Fitting a minibinder to a DUF2175 protein

This site on a DUF2175 domain-containing protein from Acidiplasma posed a problem of mixed chemistry. Aromatic rings and leucines lay beside charged side chains and exposed backbone, so a binder had to cover a greasy surface while giving nearby polar groups suitable partners. All structures and outcomes here were computed, and none was confirmed by experiment.

Target sequence: MEYNCYLCNKTIKTGEKFTFTKEGSVHLDCFISNKRKSLDEGRLEYLRTLSLILDYELTYLIQLLSLRTDDKESQELVRKRITAIEKESGETTNLIYNL

Starting minibinder, 75 residues: QSAEELVEDLNEESAEKLFEMAEDPELAEEVIEALVKVAKDPAGKFKIMRLAEAAKERPDIEEKFEEPFDKLFNQ

Structure prediction before any mutation:
Amino acid sequence: MEYNCYLCNKTIKTGEKFTFTKEGSVHLDCFISNKRKSLDEGRLEYLRTLSLILDYELTYLIQLLSLRTDDKESQELVRKRITAIEKESGETTNLIYNL
Amino acid sequence: QSAEELVEDLNEESAEKLFEMAEDPELAEEVIEALVKVAKDPAGKFKIMRLAEAAKERPDIEEKFEEPFDKLFNQ
């Protein structure tokens, strides 16, 4: 299965930052650029802050997904951190989407 | 263990159990319903994406779930 960005209509490649909205999968950069176009000037700094937070969250998620270990206790910790950061990324995405 | 519980605490072992459940027509419906519930928000979609990536190692499962996964991610 391939994930396609609903804004640029290109395939999302391995390692690229992306998120999910009600409209489907979307590149991080496409999502932020599109939102910036329609947003009131007074809310642009808030969008900038949220975009940086989401960028950090997705970066962390990518790193956690790449982390390999044979130690069971470490595997469990990584899995819990992945679950937590998936939740945080989703919440930040929703905040941006609803601006 | 229910499909919903296996998806909630997703790991390599629970993903394999979900794939085994999907081979049984009666249980496959339970699996699809659990996926739909979890995928209602972005966090859930990230989690189901991990399951979809695991399914790539199982061509029979990947084929069976192709339409459900596409619907969940590209709708």
């Amino acid at each position: 299965m391939e994930y396609n960005c609903y804004l640029c209509n290109k395939t999302i490649k391995t390692g690229e930052k992306f998120t999910f909205t009600k409209e489907g999968s979307v590149h991080l950069d496409c999502f932020i650029s599109n939102k910036r176009k329609s947003l009131d000037e007074g809310r642009l700094e808030y969008l900038r802050t949220l975009s940086l937070i989401l960028d950090y969250e997705l970066t962390y998620l990518i790193q956690l997904l790449s982390l390999r270990t044979d130690d069971k206790e470490s595997q469990e910790l990584v899995r819990k951190r992945i679950t937590a950061i998936e939740k945080e990324s989703g919440e930040t995405t929703n905040l941006i989407y609803n601006l | 263990q229910s499909a919903e519980e296996l998806v909630e605490d997703l790991n390599e072992e629970s993903a394999e159990k979900l794939f085994e459940m999907a081979e049984d027509p009666e249980l496959a419906e339970e699996v699809i319903e659990a996926l739909v519930k979890v995928a209602k928000d972005p966090a859930g979609k990230f989690k189901i994406m991990r399951l979809a990536e695991a399914a790539k190692e199982r061509p029979d499962i990947e084929e069976k779930f192709e339409e459900p996964f596409d619907k969940l991610f590209n709708q």

Binder helix 4 laid P42, K45, F46 and M49 around target F20, while helix 5 met the target's N-terminus. Salt bridges joined binder R50 to target E86 and binder D9 to target R79.

The first design changed M to Y at position 49, where methionine had rested on target Y3, F18 and F20. Computed binding went down. Tyrosine reached the same rings, while target M1 lost binder F73 and gained a backbone hydrogen bond from binder E62. The stiffer side chain may have fitted poorly among its existing neighbours.

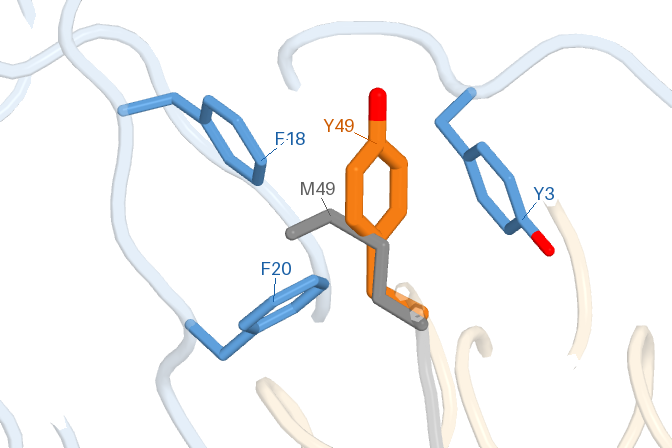
M to Y at position 49 beside target Y3, F18 and F20, with the old side chain gray, the new one orange and target residues blue. Each close-up shows one of several predicted models, with close polar atoms joined by dashes; the discussion ignores those that don't recur across predictions.

Next came M to I at position 49, in that same aromatic cluster, with Q to R at position 75, which had grazed target K22 and E23. The pair was predicted to impair binding severely. No reliable complex emerged, so no contacts could explain the loss.

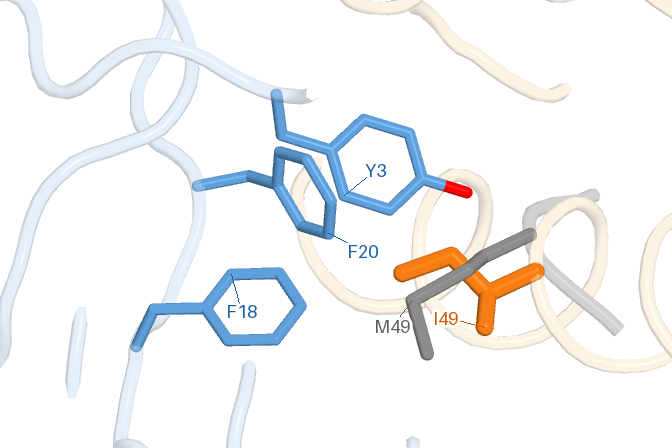
M to I at position 49, with target Y3, F18 and F20.

The third design made three edits in helix 4: A to S at position 43, F to L at position 46 and R to D at position 50. A43 had skimmed the surface, F46 had contacted target T19, F20, L58, L61 and E86, and R50 had touched target L65, I82 and E86. It was predicted to bind far worse and could not be placed with confidence. Aspartate may have repelled target E86, and leucine may have left a cavity.

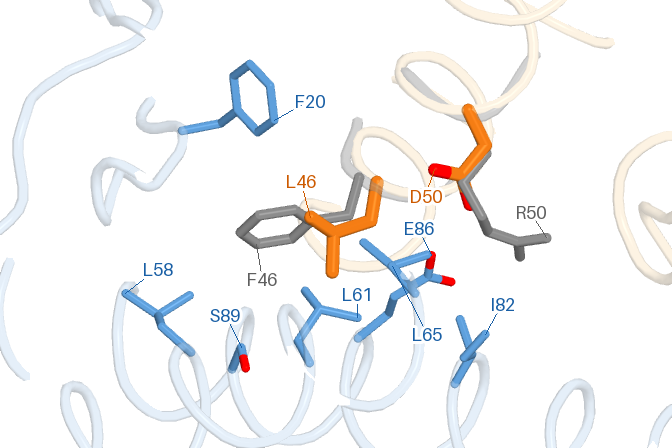
F to L at position 46 and R to D at position 50, overlaid on the earlier pose near target F20, L61 and E86.

In helix 5, F to L at position 73 replaced a ring lying against target M1, Y3 and F20. This edit was predicted to improve binding, and the design became the running best. Leucine kept target Y3 and F20 and the backbone hydrogen bond to target S25, while binder F69 picked up target M1. A smaller hydrophobe perhaps let the helix settle more comfortably.

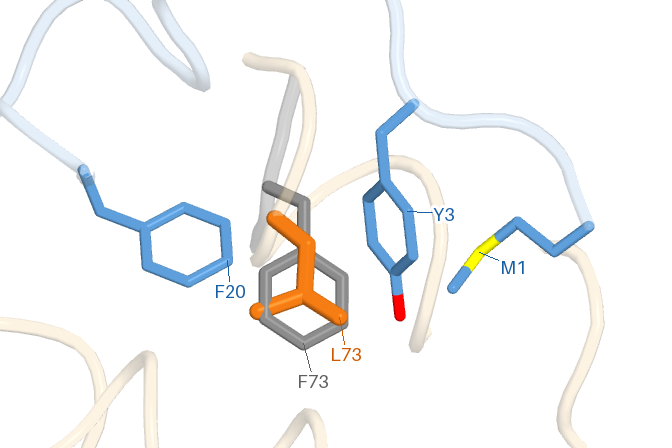
F to L at position 73, with target M1, Y3 and F20.

The fifth design combined F to W at position 46, M to Y at position 49 and E to K at position 66. F46 and M49 had shared the hydrophobic patch around target F20, and E66 had brushed target M1. Computed binding went up, and all three edits were carried forward. W46 reached target F18 alongside F20, L58, L61 and E86, Y49 added target L65, and K66 made no lasting contact. Binder K47 gained a salt bridge to target E86, and binder E53 a hydrogen bond to target Y3. Since tyrosine alone had been unfavourable, its effect may have depended on its neighbours, or the other edits may have outweighed it.

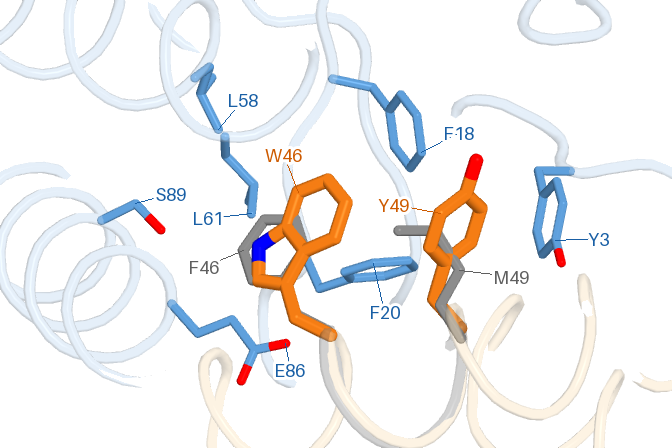
F to W at position 46 and M to Y at position 49, with target Y3, F18, F20, L61 and E86.

A to N at position 43 was then paired with K to N at position 47. The alanine had lightly touched target E86, K87 and G90, and the lysine had bridged to target E86. Computed binding fell sharply. Both asparagines made only glancing contact, and binder P42 traded target G90 and N94 for T21, suggesting a shifted helix as well as a lost charge pair.

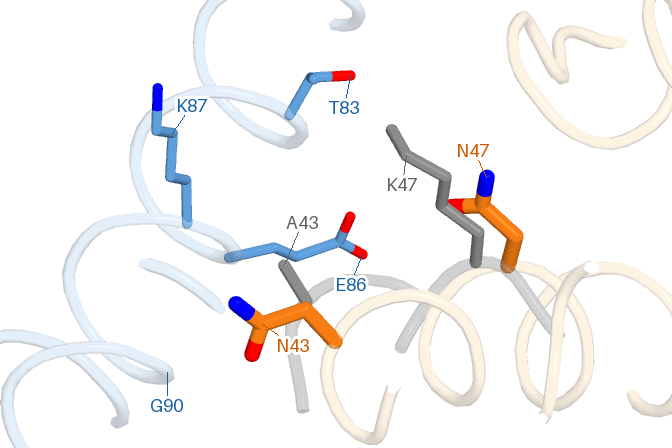
A to N at position 43 and K to N at position 47, near target E86, K87 and G90.

The seventh design carried W to N at position 46, R to Y at position 50 and N to E at position 74. W46 had covered the hydrophobic patch, R50 had paired with target E86, and N74 had hydrogen-bonded to target S25 and the backbone of target E2 and N4. Predicted binding was much worse, with no dependable pose. Removing a large ring and polar partners together probably cost too much.

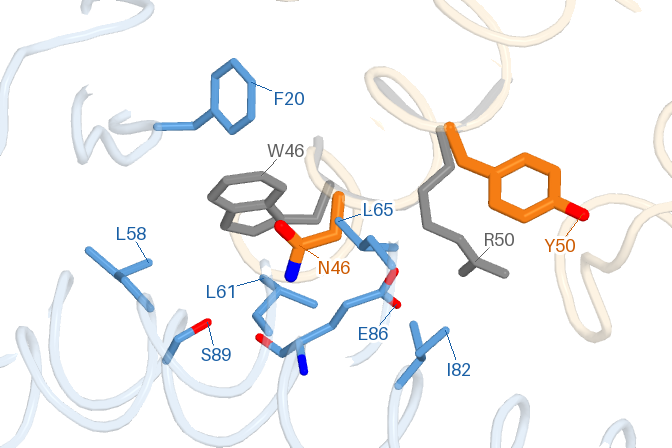
W to N at position 46 and R to Y at position 50, overlaid on the earlier pose near target F20, L65 and E86.

Another design introduced E to W at position 53, E to F at position 62 and F to I at position 69. E53 had bonded to target Y3, while E62 had grazed target M1 and F69 had leaned on it. These edits were predicted to impair binding greatly. F62 now packed against target M1, but W53 only skimmed target T14 and R68, and I69 hardly reached target Y3. The added hydrophobic bulk apparently found little to bury itself against.

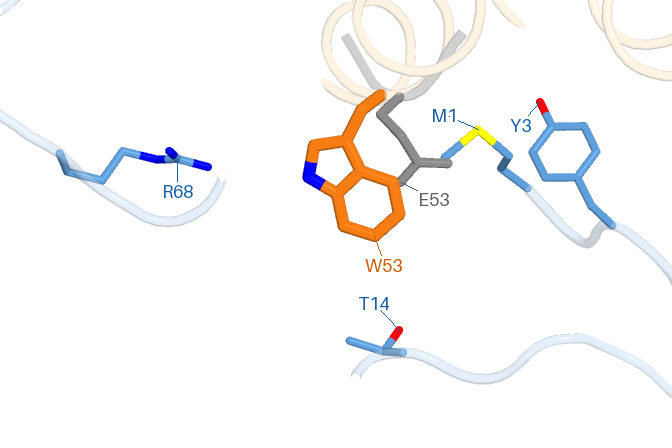
E to W at position 53, with target M1, Y3, T14 and R68.

The ninth design changed K to F at position 45, K to M at position 56 and N to M at position 74. K45 had lain on target F20, K56 had brushed target M1, and N74 had bonded to target E2, N4 and S25. Computed binding dropped steeply, leaving the pose uncertain. One plausible cause was that methionine lacked the amide needed for those hydrogen bonds.

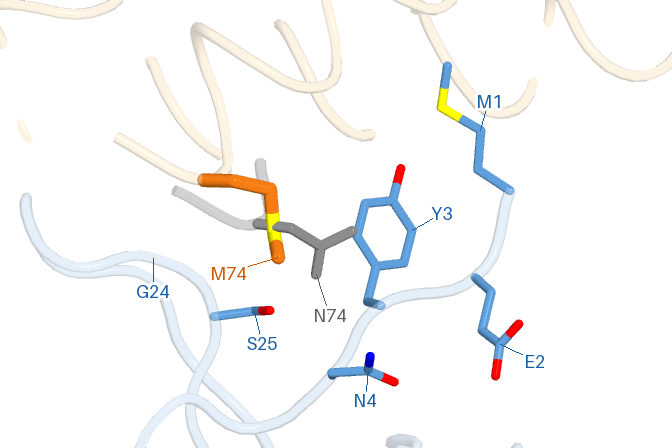
N to M at position 74, with target E2, N4 and S25.

K to E at position 17, in helix 2, and F to L at position 65, in helix 5, altered residues with no stable target contact. This design was predicted to bind better and became the running best. Neither new residue engaged the target, although binder D70 regained a contact with target M1. The contacts did little to explain the gain.

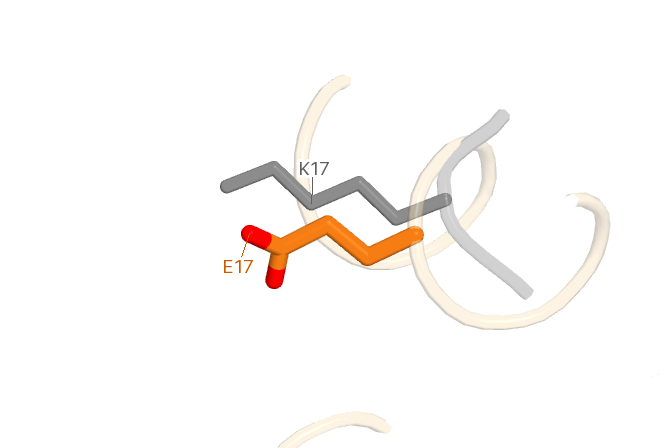
K to E at position 17, with no target residue close enough to draw.

Next, K to M at position 47 replaced a partner of target E86, and K to E at position 56 replaced a light contact with target M1. Computed binding declined. M47 only grazed target T83 and E86, and although E56 bonded to the backbone of target M1, binder E53 lost target Y3 and binder P42 lost target F20. The new contacts seemingly did not repay the losses.

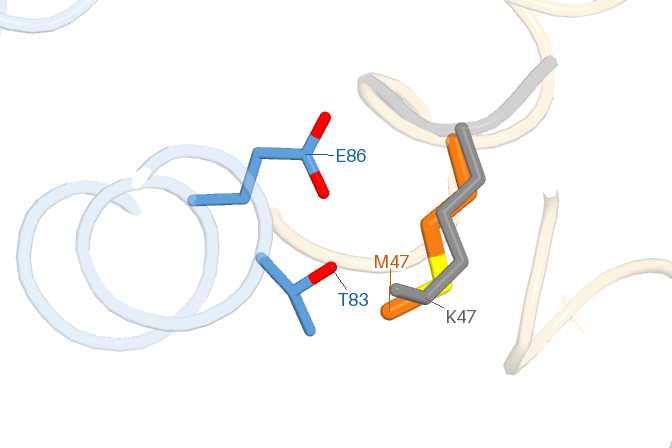
K to M at position 47, with target T83 and E86.

The twelfth design changed only K to R at position 47, again opposite target E86. It was predicted to bind worse. Arginine kept the charge but scarcely met the glutamate, suggesting that side-chain shape mattered too.

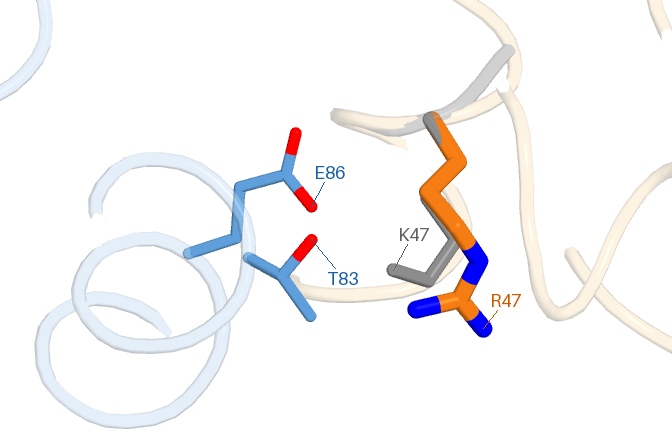
K to R at position 47, with target T83 and E86.

K to G at position 45 and E to Q at position 53 then replaced partners of target F20 and Y3, respectively. Computed binding went far down. Both contacts became marginal, and binder P42 left target G90 and N94. Glycine offered no side chain for packing and may also have loosened the helix, though its share of the loss was not isolated.

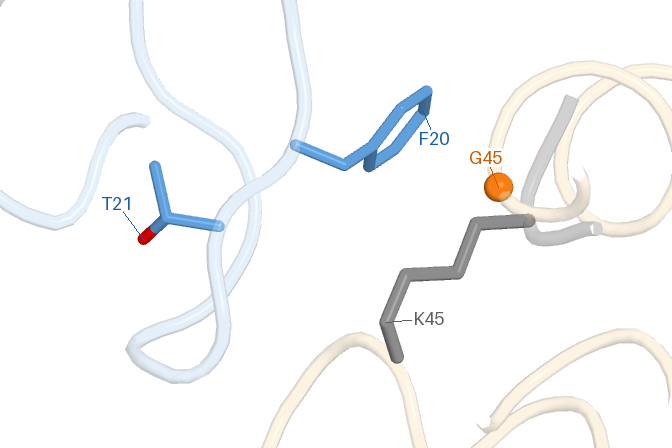
K to G at position 45, with target F20 and T21.

The fourteenth design combined P to Q at position 42, K to Y at position 47 and A to I at position 52. P42 had sat against target F20, G90 and N94, K47 had paired with target E86, and A52 had brushed target Y3. The set was predicted to impair binding heavily, and no trustworthy pose resulted. Losing both the compact proline and the positive charge may have unseated helix 4.

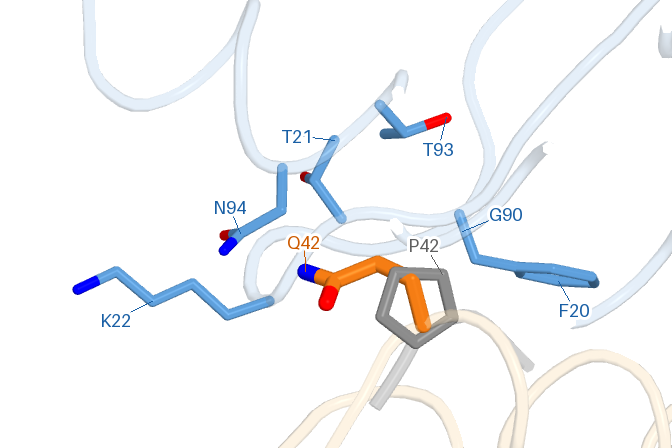
P to Q at position 42, with target F20, G90 and N94.

Then came N to G at position 11, D to R at position 70 and L to H at position 73. In the running best, N11 had grazed target R79, D70 had touched target M1, and L73 had contacted target M1, Y3, F20 and S25. This design was predicted to bind far worse. G11 and R70 made only faint contact, H73 kept just target Y3, and binder N74 lost its bonds to target E2 and S25. The more polar histidine perhaps suited the aromatic patch poorly.

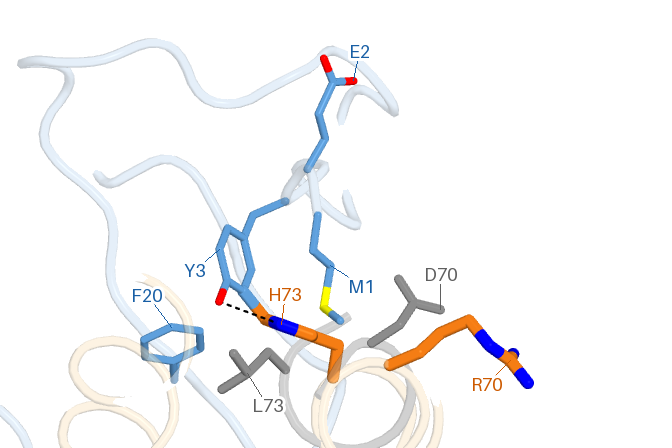
L to H at position 73 and D to R at position 70, with target M1, Y3 and F20.

K to R at position 47, the partner of target E86, returned with Q to M at position 75, which had skimmed target K22, E23 and G24. Computed binding went down. M75 stayed peripheral and arginine did form the salt bridge this time, so a missing bridge could not explain both arginine results.

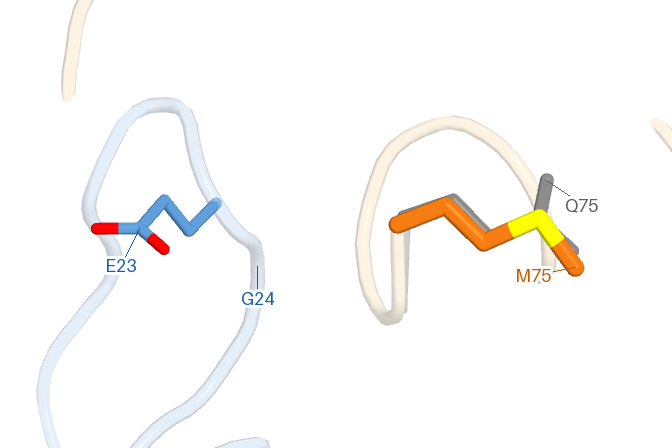
Q to M at position 75, with target E23 and G24.

The overall best was the tenth design, predicted to bind far better than the start and modelled with a confident interface. Its new residues were E17, W46, Y49, L65, K66 and L73.

Final sequence: QSAEELVEDLNEESAEELFEMAEDPELAEEVIEALVKVAKDPAGKWKIYRLAEAAKERPDIEEKLKEPFDKLLNQ

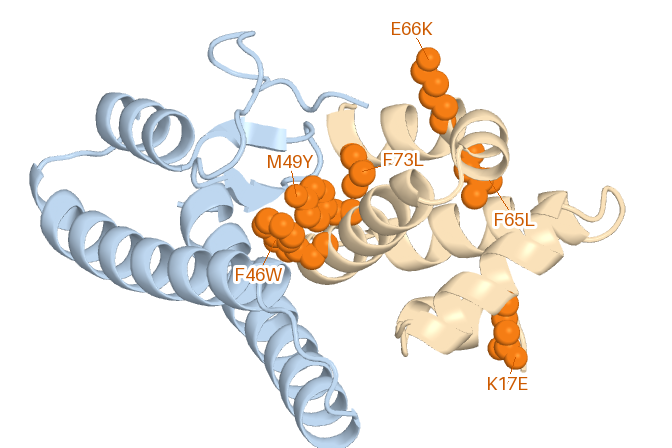
The final complex, with the target pale blue, the binder pale orange and side chains that differ from the start as orange spheres.

The predictions favoured a hydrophobic centre over target Y3, F18, F20, L61 and L65. On the binder, that meant large aromatics together at positions 46 and 49, leucine at 73, and P42 and K45 packed against target F20. Around this centre they favoured binder K47 and R50 facing target E86, binder E53 bonding to target Y3, the amide of binder N74 meeting target E2, N4 and S25, and binder F69 and D70 covering target M1. They disfavoured tyrosine at 49 on its own and every design that replaced K47, even with arginine. On the less direct evidence of combined edits, they also argued against small or polar residues at 46, an acid at 50, glycine at 45, histidine at 73 and loss of the hydrogen bonds at 53 or 74.